Designing an antibody Fv against a gamma-butyrobetaine hydroxylase-like domain

The target is the gamma-butyrobetaine hydroxylase-like N-terminal domain-containing protein from the Telluria group.

Target sequence: MSIQSISNHPARGMLEIVLDSGASRTLTHATLREGCRCADCTALRRAGTPLQADGAIRLLAVEPVGAYGVQLVFSDRHDRGIYPWIYLEQLSDRAASGPPLP

Starting Fv, numbered sequentially along each chain: VH: EVQLVESGGGLVQPGGSLRLSCAASGFTFSDYLMNWVRQAPGKGLEWVGEINSKLLSYTTHYAESVKGRFTISRDDSKNSLYLQMNSLKTEDTAVYYCARAVETGYSYSDPSAYEQPWGQGTTVTVSS VL: DIVMTQTPLSLSVTPGQPASISCKSSQSLDIGGGITALNWVLQKPGQSPQRLIYEASKRDSGVPDRFSGSGSGTDFTLKISRVEAEDVGVYYCMQDLRGLTFGQGTKLEIK

Folding the sequences together gives this model.
Amino acid sequence: MSIQSISNHPARGMLEIVLDSGASRTLTHATLREGCRCADCTALRRAGTPLQADGAIRLLAVEPVGAYGVQLVFSDRHDRGIYPWIYLEQLSDRAASGPPLP
Amino acid sequence: EVQLVESGGGLVQPGGSLRLSCAASGFTFSDYLMNWVRQAPGKGLEWVGEINSKLLSYTTHYAESVKGRFTISRDDSKNSLYLQMNSLKTEDTAVYYCARAVETGYSYSDPSAYEQPWGQGTTVTVSS
Amino acid sequence: DIVMTQTPLSLSVTPGQPASISCKSSQSLDIGGGITALNWVLQKPGQSPQRLIYEASKRDSGVPDRFSGSGSGTDFTLKISRVEAEDVGVYYCMQDLRGLTFGQGTKLEIK
């Protein structure tokens, strides 16, 4: 499975992902923010104080990172997280019953 | 089989313009991020810029050495990548390659994803 | 910008002997999910570049198994277990995380 399109829905706080199959998956902006794997966010998890984003958090920009994925810019000005396509699909699978990548 | 064929190189004076083309075949061109890379005589490889697929709205990025002078475009209906070069300088003299980005690894159903990603090159000479 | 530093810049090897090339990046090339944005490219004399290794350690189609890549983060190595005459050329490490950046190249020669 590969991602065919992504659409950001700021008013609803959602990122929509459409797969090759035509299946649609959604991720809340809060889920994306909590899933950030940057050094600061990783340190918070190791310290036992992971970020819990509130429902007002918004994804402001989706910027490409080579052919690997996207960098996400959030309304709290957090912008250091890289989200590979495989990771976005994995996050969307937890929100829906999808098969794992091979 | 994956093929990338560059064309449009030639001799041009400083300040001039030239447009390069890259014809793609053997893969779904519209799915891939594409790059231009150049090599000056006797030197190493240098990135020129990239253009994303439709998934990322065909966004482009350029090396600082060419920003504002070069423009990358693509026409997915013609499986073609282009490099418009304006305000050429002698240091732009190089062989220009088009190159396909790696597709990172969640679709093994595309056997072409792991074939060679480089064209044969076209030569641009900028000289008085 | 991500800077790629490659050593040695020149390597002369007796056929059948191993060779090793080091590459360091100024920033981590790990992007999560076990993916590392590091490639090895060979340019044989008079030819266009050809990719050998992607994702630090994965061989491209048709690349002999005497070539192996290793490393993560900022430190990477390309090894050739037994150098053959056809392996002559210039080897580049290349990051493809943000644009493309190449190392200076390592010229491999047979002595």

All structures and binding effects here are model predictions, so experiments might show something different.

1. VH p.Ser57Phe replaces a CDR-H2 serine that has no steady contact with the target. Predicted binding is improved, and this variant becomes the parent sequence. The phenylalanine finds no lasting partner either, while VH Asn52 loses its packing against target Pro64 and VH Thr104 against target Tyr68. The contacts do not explain the gain.

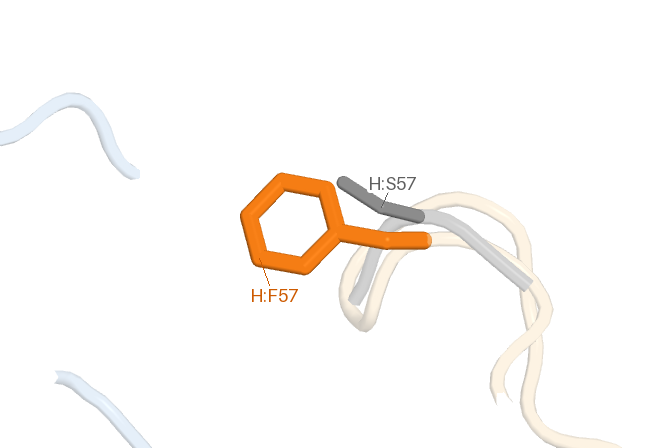
VH p.Ser57Phe, with the old side chain gray and the new one orange; target residues, blue in close-ups, are too distant to appear. Each close-up shows one of several predicted models, with close polar atoms joined by dashes; the text follows the consensus of the predictions, so the two can differ.

2. VH p.Thr104Ser / VL p.Gly34Phe alters a CDR-H3 threonine that grazes target Ala67 and Trp85, and a CDR-L1 glycine without steady contacts. The modelled interface improves, and both changes are kept. VH Ser104 only brushes Ala67, but VL Phe34 lies against target Arg37, Pro84, Ile86 and Tyr87. Covering this largely nonpolar patch with a ring probably helps, though neither change is tested alone.

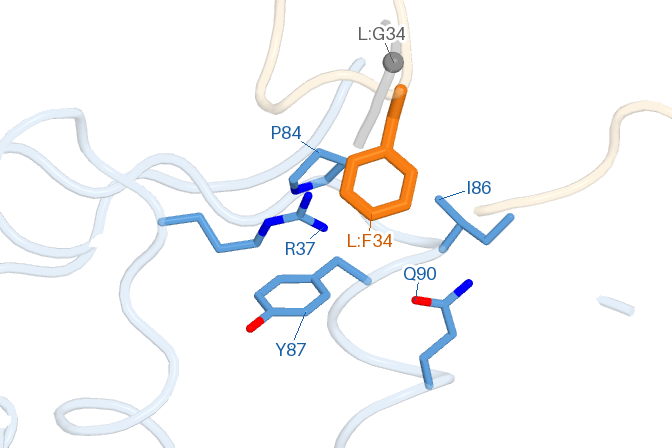
VL p.Gly34Phe with target Arg37, Pro84, Ile86, Tyr87 and Gln90.

3. VH p.Gly105Phe puts a ring on a CDR-H3 glycine that lightly touches target Ile3, Ala67 and Trp85. The variant ranks lower and is dropped. Phe105 reaches target Ile86, but VH Leu55 comes away from target Ile6. The loop may need glycine's small size or backbone freedom here.

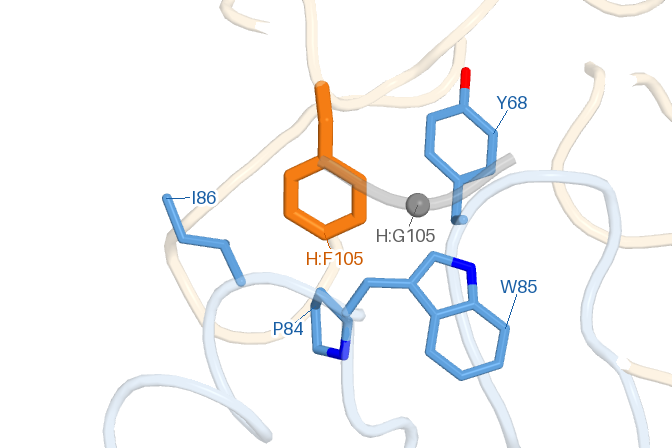
VH p.Gly105Phe with target Tyr68, Pro84, Trp85 and Ile86, the old binder overlaid on the new pose.

4. VH p.Leu55Tyr exchanges a CDR-H2 leucine nestled against target Ser5, Ile6 and Trp85. Predicted binding is sharply reduced, so leucine stays. The tyrosine rests on target Gln4 instead, suggesting that a long, flat side chain with a polar tip cannot fit where the branched aliphatic one sits.

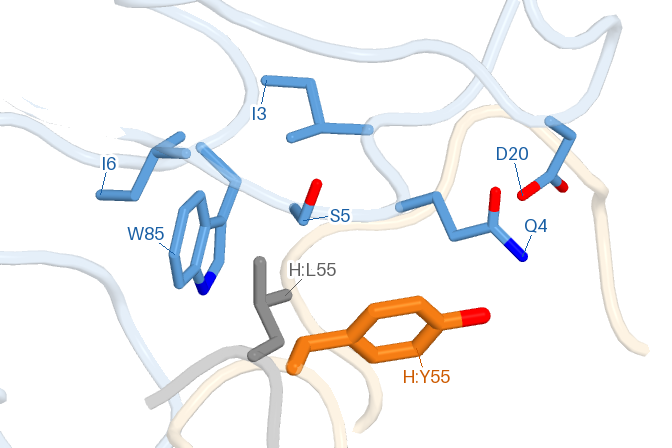
VH p.Leu55Tyr with target Gln4, Ser5, Ile6 and Trp85.

5. VH p.Ser107Arg lengthens a CDR-H3 residue that skims target Met1 and Ser2. Predicted binding is essentially unchanged, and the parent sequence stands. The arginine only grazes Ser2, so its charge appears to have little to act on in this pose.

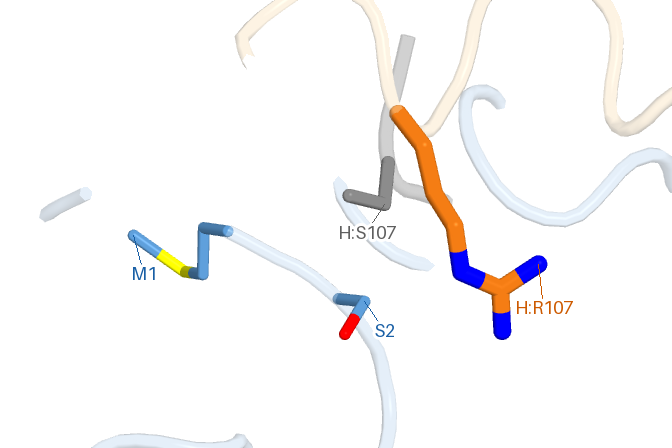
VH p.Ser107Arg with target Met1 and Ser2.

6. VH p.Leu33Glu / VH p.Leu55Tyr replaces the CDR-H1 leucine covering target Gly66 and Ala67, along with the leucine on target Ser5, Ile6 and Trp85. The predicted effect is strongly negative, and the pair is discarded. No reliable pose emerges, so new contacts cannot be described. Burying a glutamate could be costly, but Tyr55 alone already causes a large drop.

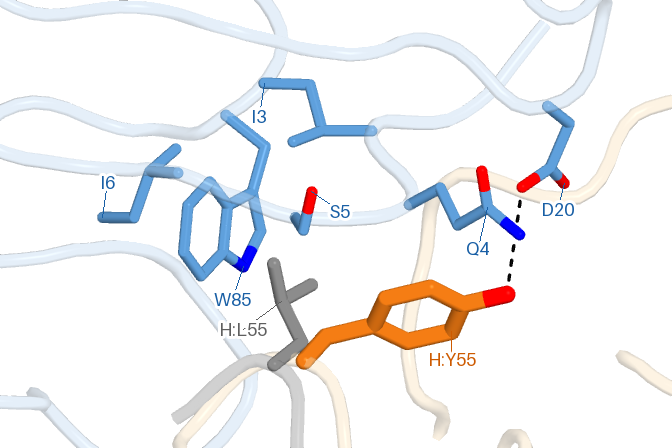
VH p.Leu55Tyr with target Ile3, Gln4, Ser5, Ile6, Asp20 and Trp85.

7. VH p.Val102Ser swaps a CDR-H3 valine in marginal contact with target Ala67. The change is predicted to destabilize the complex and is not kept. Serine has the same faint contact, and VH Ser104 even gains packing against target Tyr68. The contacts leave the loss unexplained; valine may help support the loop's shape.

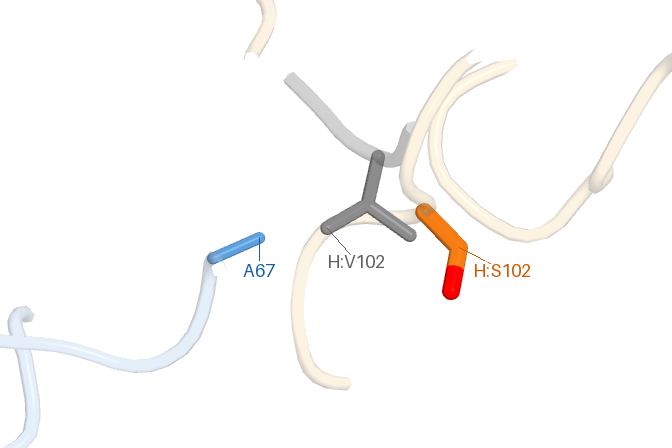
VH p.Val102Ser with target Ala67.

8. VH p.Gly105Phe / VH p.Ala113Glu changes the glycine beside target Ile3, Ala67 and Trp85, plus a CDR-H3 alanine with no regular target partner. The modelled interface deteriorates, and neither change is retained. Phe105 now leans on Trp85, Glu113 makes no steady contact, and VL Phe34 loses target Ile86. This resembles the result for Phe105 alone, leaving the glutamate's effect uncertain.

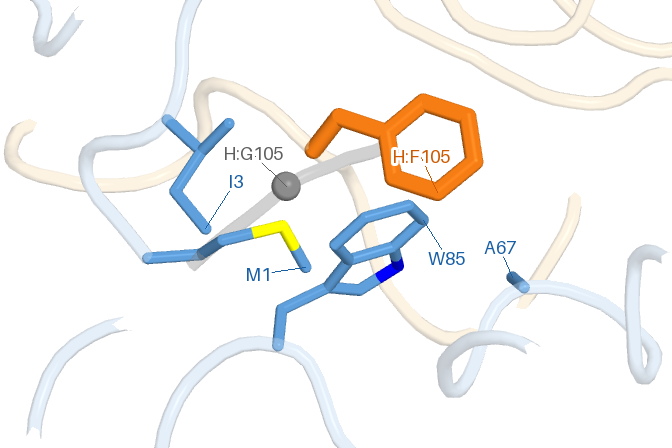
VH p.Gly105Phe with target Met1, Ile3, Ala67 and Trp85.

9. VH p.Asn52Asp adds a charge to a CDR-H2 position that brushes target Pro64 and Gly66. Predicted binding is reduced, so asparagine remains. Aspartate keeps those light contacts, while VH Tyr106 loses its packing against target Trp85. A carboxylate, which lacks the amide's hydrogen bond donor, may suit this uncharged stretch less well.

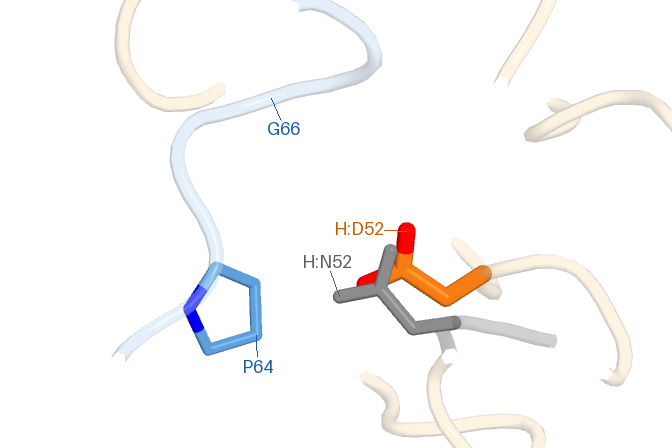
VH p.Asn52Asp with target Pro64 and Gly66.

10. VH p.Leu33Met / VH p.Ser104Ile changes the leucine over target Gly66 and Ala67 and the serine at the edge of Ala67. This variant ranks lower and is set aside. Met33 holds only Gly66, and Ile104 has no stable contact. Poorer coverage of Ala67 is a plausible cause, but either change could be responsible.

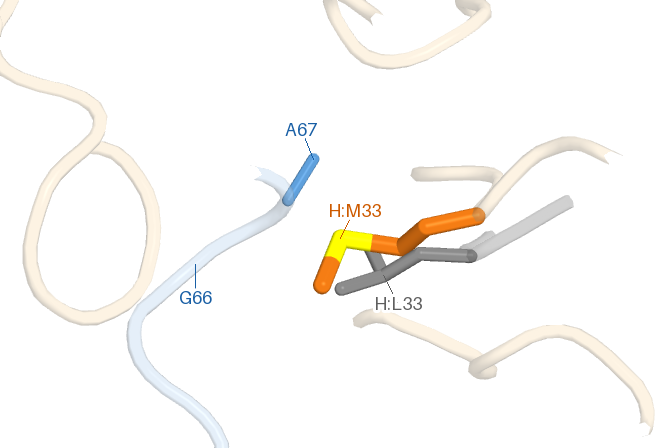
VH p.Leu33Met with target Gly66 and Ala67.

11. VH p.Ser107Arg / VH p.Gln116Ser changes the serine near target Met1 and Ser2, and a CDR-H3 glutamine that does not steadily engage the target. The predicted effect is positive, and both enter the parent sequence. Neither new residue makes a persistent contact, but VH Val102 settles onto target Ala67 and VL Phe34 extends to target Gln90. Since Arg107 alone is neutral, Ser116 or the combination probably acts indirectly, perhaps by repositioning the loop.

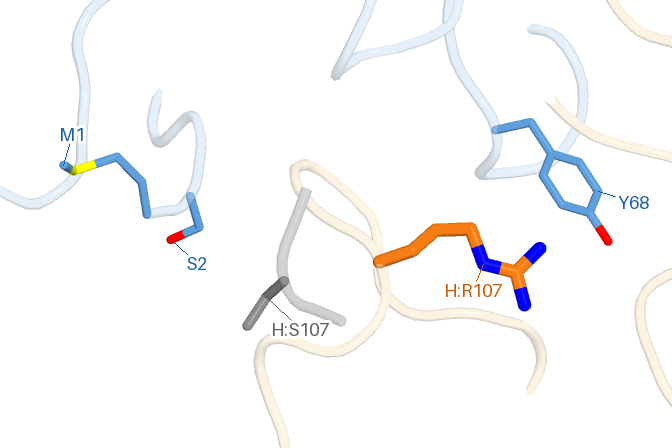
VH p.Ser107Arg with target Met1, Ser2 and Tyr68.

12. VH p.Leu55Tyr / VH p.Leu56Trp enlarges neighboring CDR-H2 leucines, the first on target Ser5, Ile6 and Trp85, the second on target Pro64 and Trp85. The variant ranks far lower and is rejected. Trp56 spreads across target Ile6, Val62, Pro64, Val70 and Trp85, while Tyr55 again moves to target Gln4. VH Leu33 and Val102 lose target Ala67, and VH Thr59 loses Pro64. Tyr55 could account for the drop, and the tryptophan's broad contact does not rescue it.

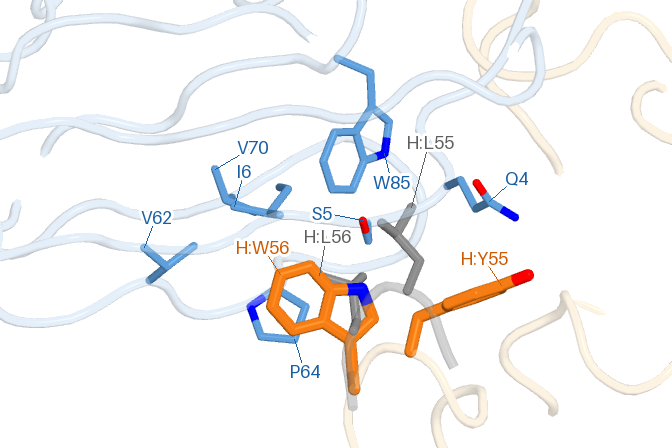
VH p.Leu55Tyr / VH p.Leu56Trp with target Gln4, Ser5, Ile6, Val62, Pro64, Val70 and Trp85.

13. VH p.Arg107Trp / VL p.Phe34Trp replaces an arginine without steady contacts and the ring against target Arg37, Pro84, Ile86, Tyr87 and Gln90. The modelled interface deteriorates greatly, so the parent sequence is retained. VH Trp107 picks up target Met1, Ile3, Trp85 and Ile86, but VL Trp34 keeps only Tyr87, and VH Thr59 leaves target Pro64. The larger ring may fit the VL site poorly, or the tryptophans may compete for space near Ile86.

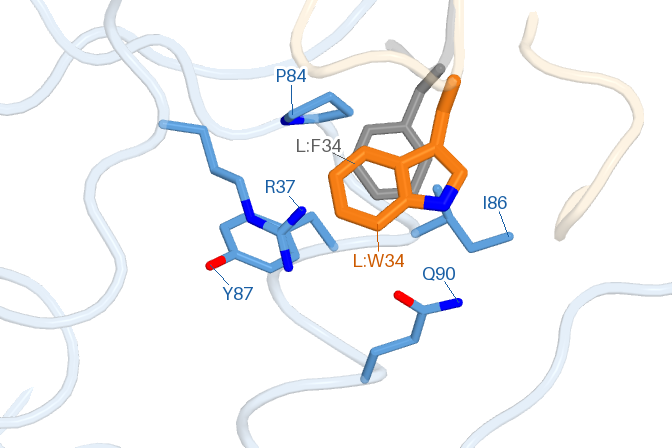
VL p.Phe34Trp with target Arg37, Pro84, Ile86, Tyr87 and Gln90.

14. VH p.Arg107Tyr / VL p.Arg98Asn changes that same VH arginine and a CDR-L3 arginine hydrogen bonded to target Gln71. The pair is predicted to destabilize the complex severely and is dropped. VH Tyr107 meets target Met1, VL Asn98 has no steady partner, and VH Thr59 again loses target Pro64. Asparagine is probably too short to reach Gln71, although its effect is not isolated.

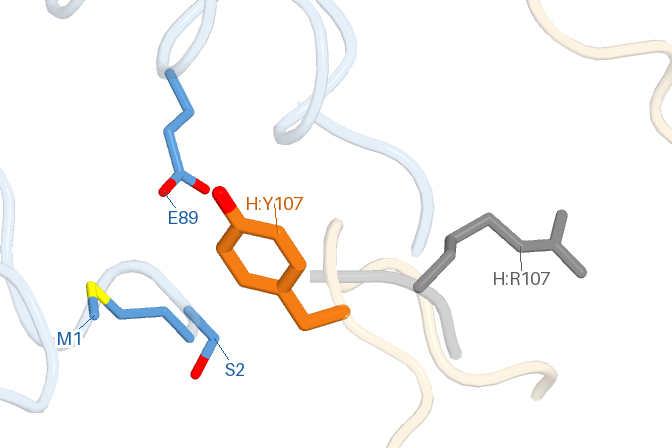
VH p.Arg107Tyr with target Met1, Ser2 and Glu89, the old binder overlaid on the new pose.

15. VH p.Leu56Gly removes the side chain resting on target Pro64 and Trp85. Predicted binding is improved, and the change is kept. Glycine only skims Pro64, but VH Phe57 now packs against target Ile6 and Val62, and VH Asn52 hydrogen bonds to the backbone of target Gly66. VH Leu55 gives up Ile6. Glycine likely provides the room or flexibility for CDR-H2 to bring its phenylalanine onto the target.

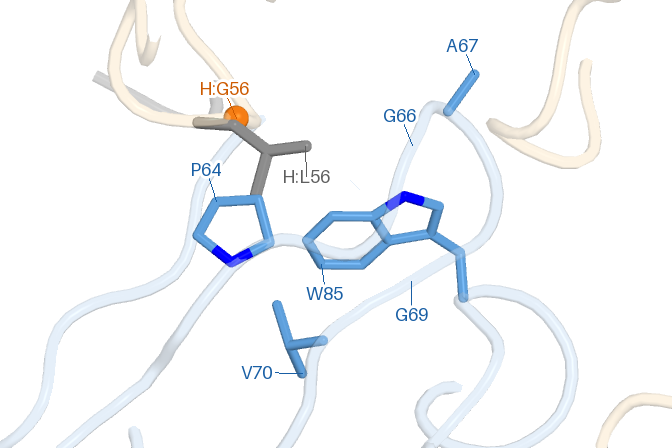
VH p.Leu56Gly with target Pro64, Gly66, Ala67, Gly69, Val70 and Trp85.

Variant 15 is the best overall and ranks far higher than the start, with a confidently predicted interface. It carries VH p.Leu56Gly / VH p.Ser57Phe / VH p.Thr104Ser / VH p.Ser107Arg / VH p.Gln116Ser / VL p.Gly34Phe.

Final sequence: VH: EVQLVESGGGLVQPGGSLRLSCAASGFTFSDYLMNWVRQAPGKGLEWVGEINSKLGFYTTHYAESVKGRFTISRDDSKNSLYLQMNSLKTEDTAVYYCARAVESGYRYSDPSAYESPWGQGTTVTVSS VL: DIVMTQTPLSLSVTPGQPASISCKSSQSLDIGGFITALNWVLQKPGQSPQRLIYEASKRDSGVPDRFSGSGSGTDFTLKISRVEAEDVGVYYCMQDLRGLTFGQGTKLEIK

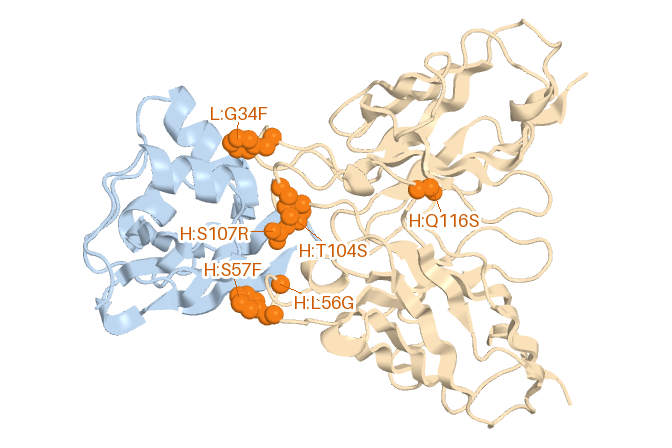
The final complex, with the target pale blue, the binder pale orange and side chains that differ from the start as orange spheres.

The predictions favor a binder that closely surrounds target Pro64 through Tyr68. VH Leu33 covers Gly66 and Ala67, while the neutral polar VH Asn52 and Ser104 bond to their backbones. VL Ile31, Ile35 and Ala37 enclose Tyr68 and VL Asp96 hydrogen bonds to it, though no variant tests these VL positions. Nearby, the long VL Arg98 reaches target Gln71.

Around that center, the models favor well-fitted hydrophobic side chains: VL Phe34 on the target's Pro84, Ile86 and Tyr87 patch, VH Leu55 on target Ser5 and Trp85, and VH Phe57, with glycine before it, on target Ile6, Val62 and Pro64. VH Arg107 forms a salt bridge with target Asp20 in the final model, but its value is not established.

The predictions argue against tyrosine at VH 55 above all, and against phenylalanine at VH 105, aspartate at VH 52 and serine at VH 102. Replacing VH Leu33, enlarging VL Phe34 and shortening VL Arg98 also look unfavorable, on evidence from paired changes only. Added bulk tends to fare poorly when its new contacts come at the expense of existing ones.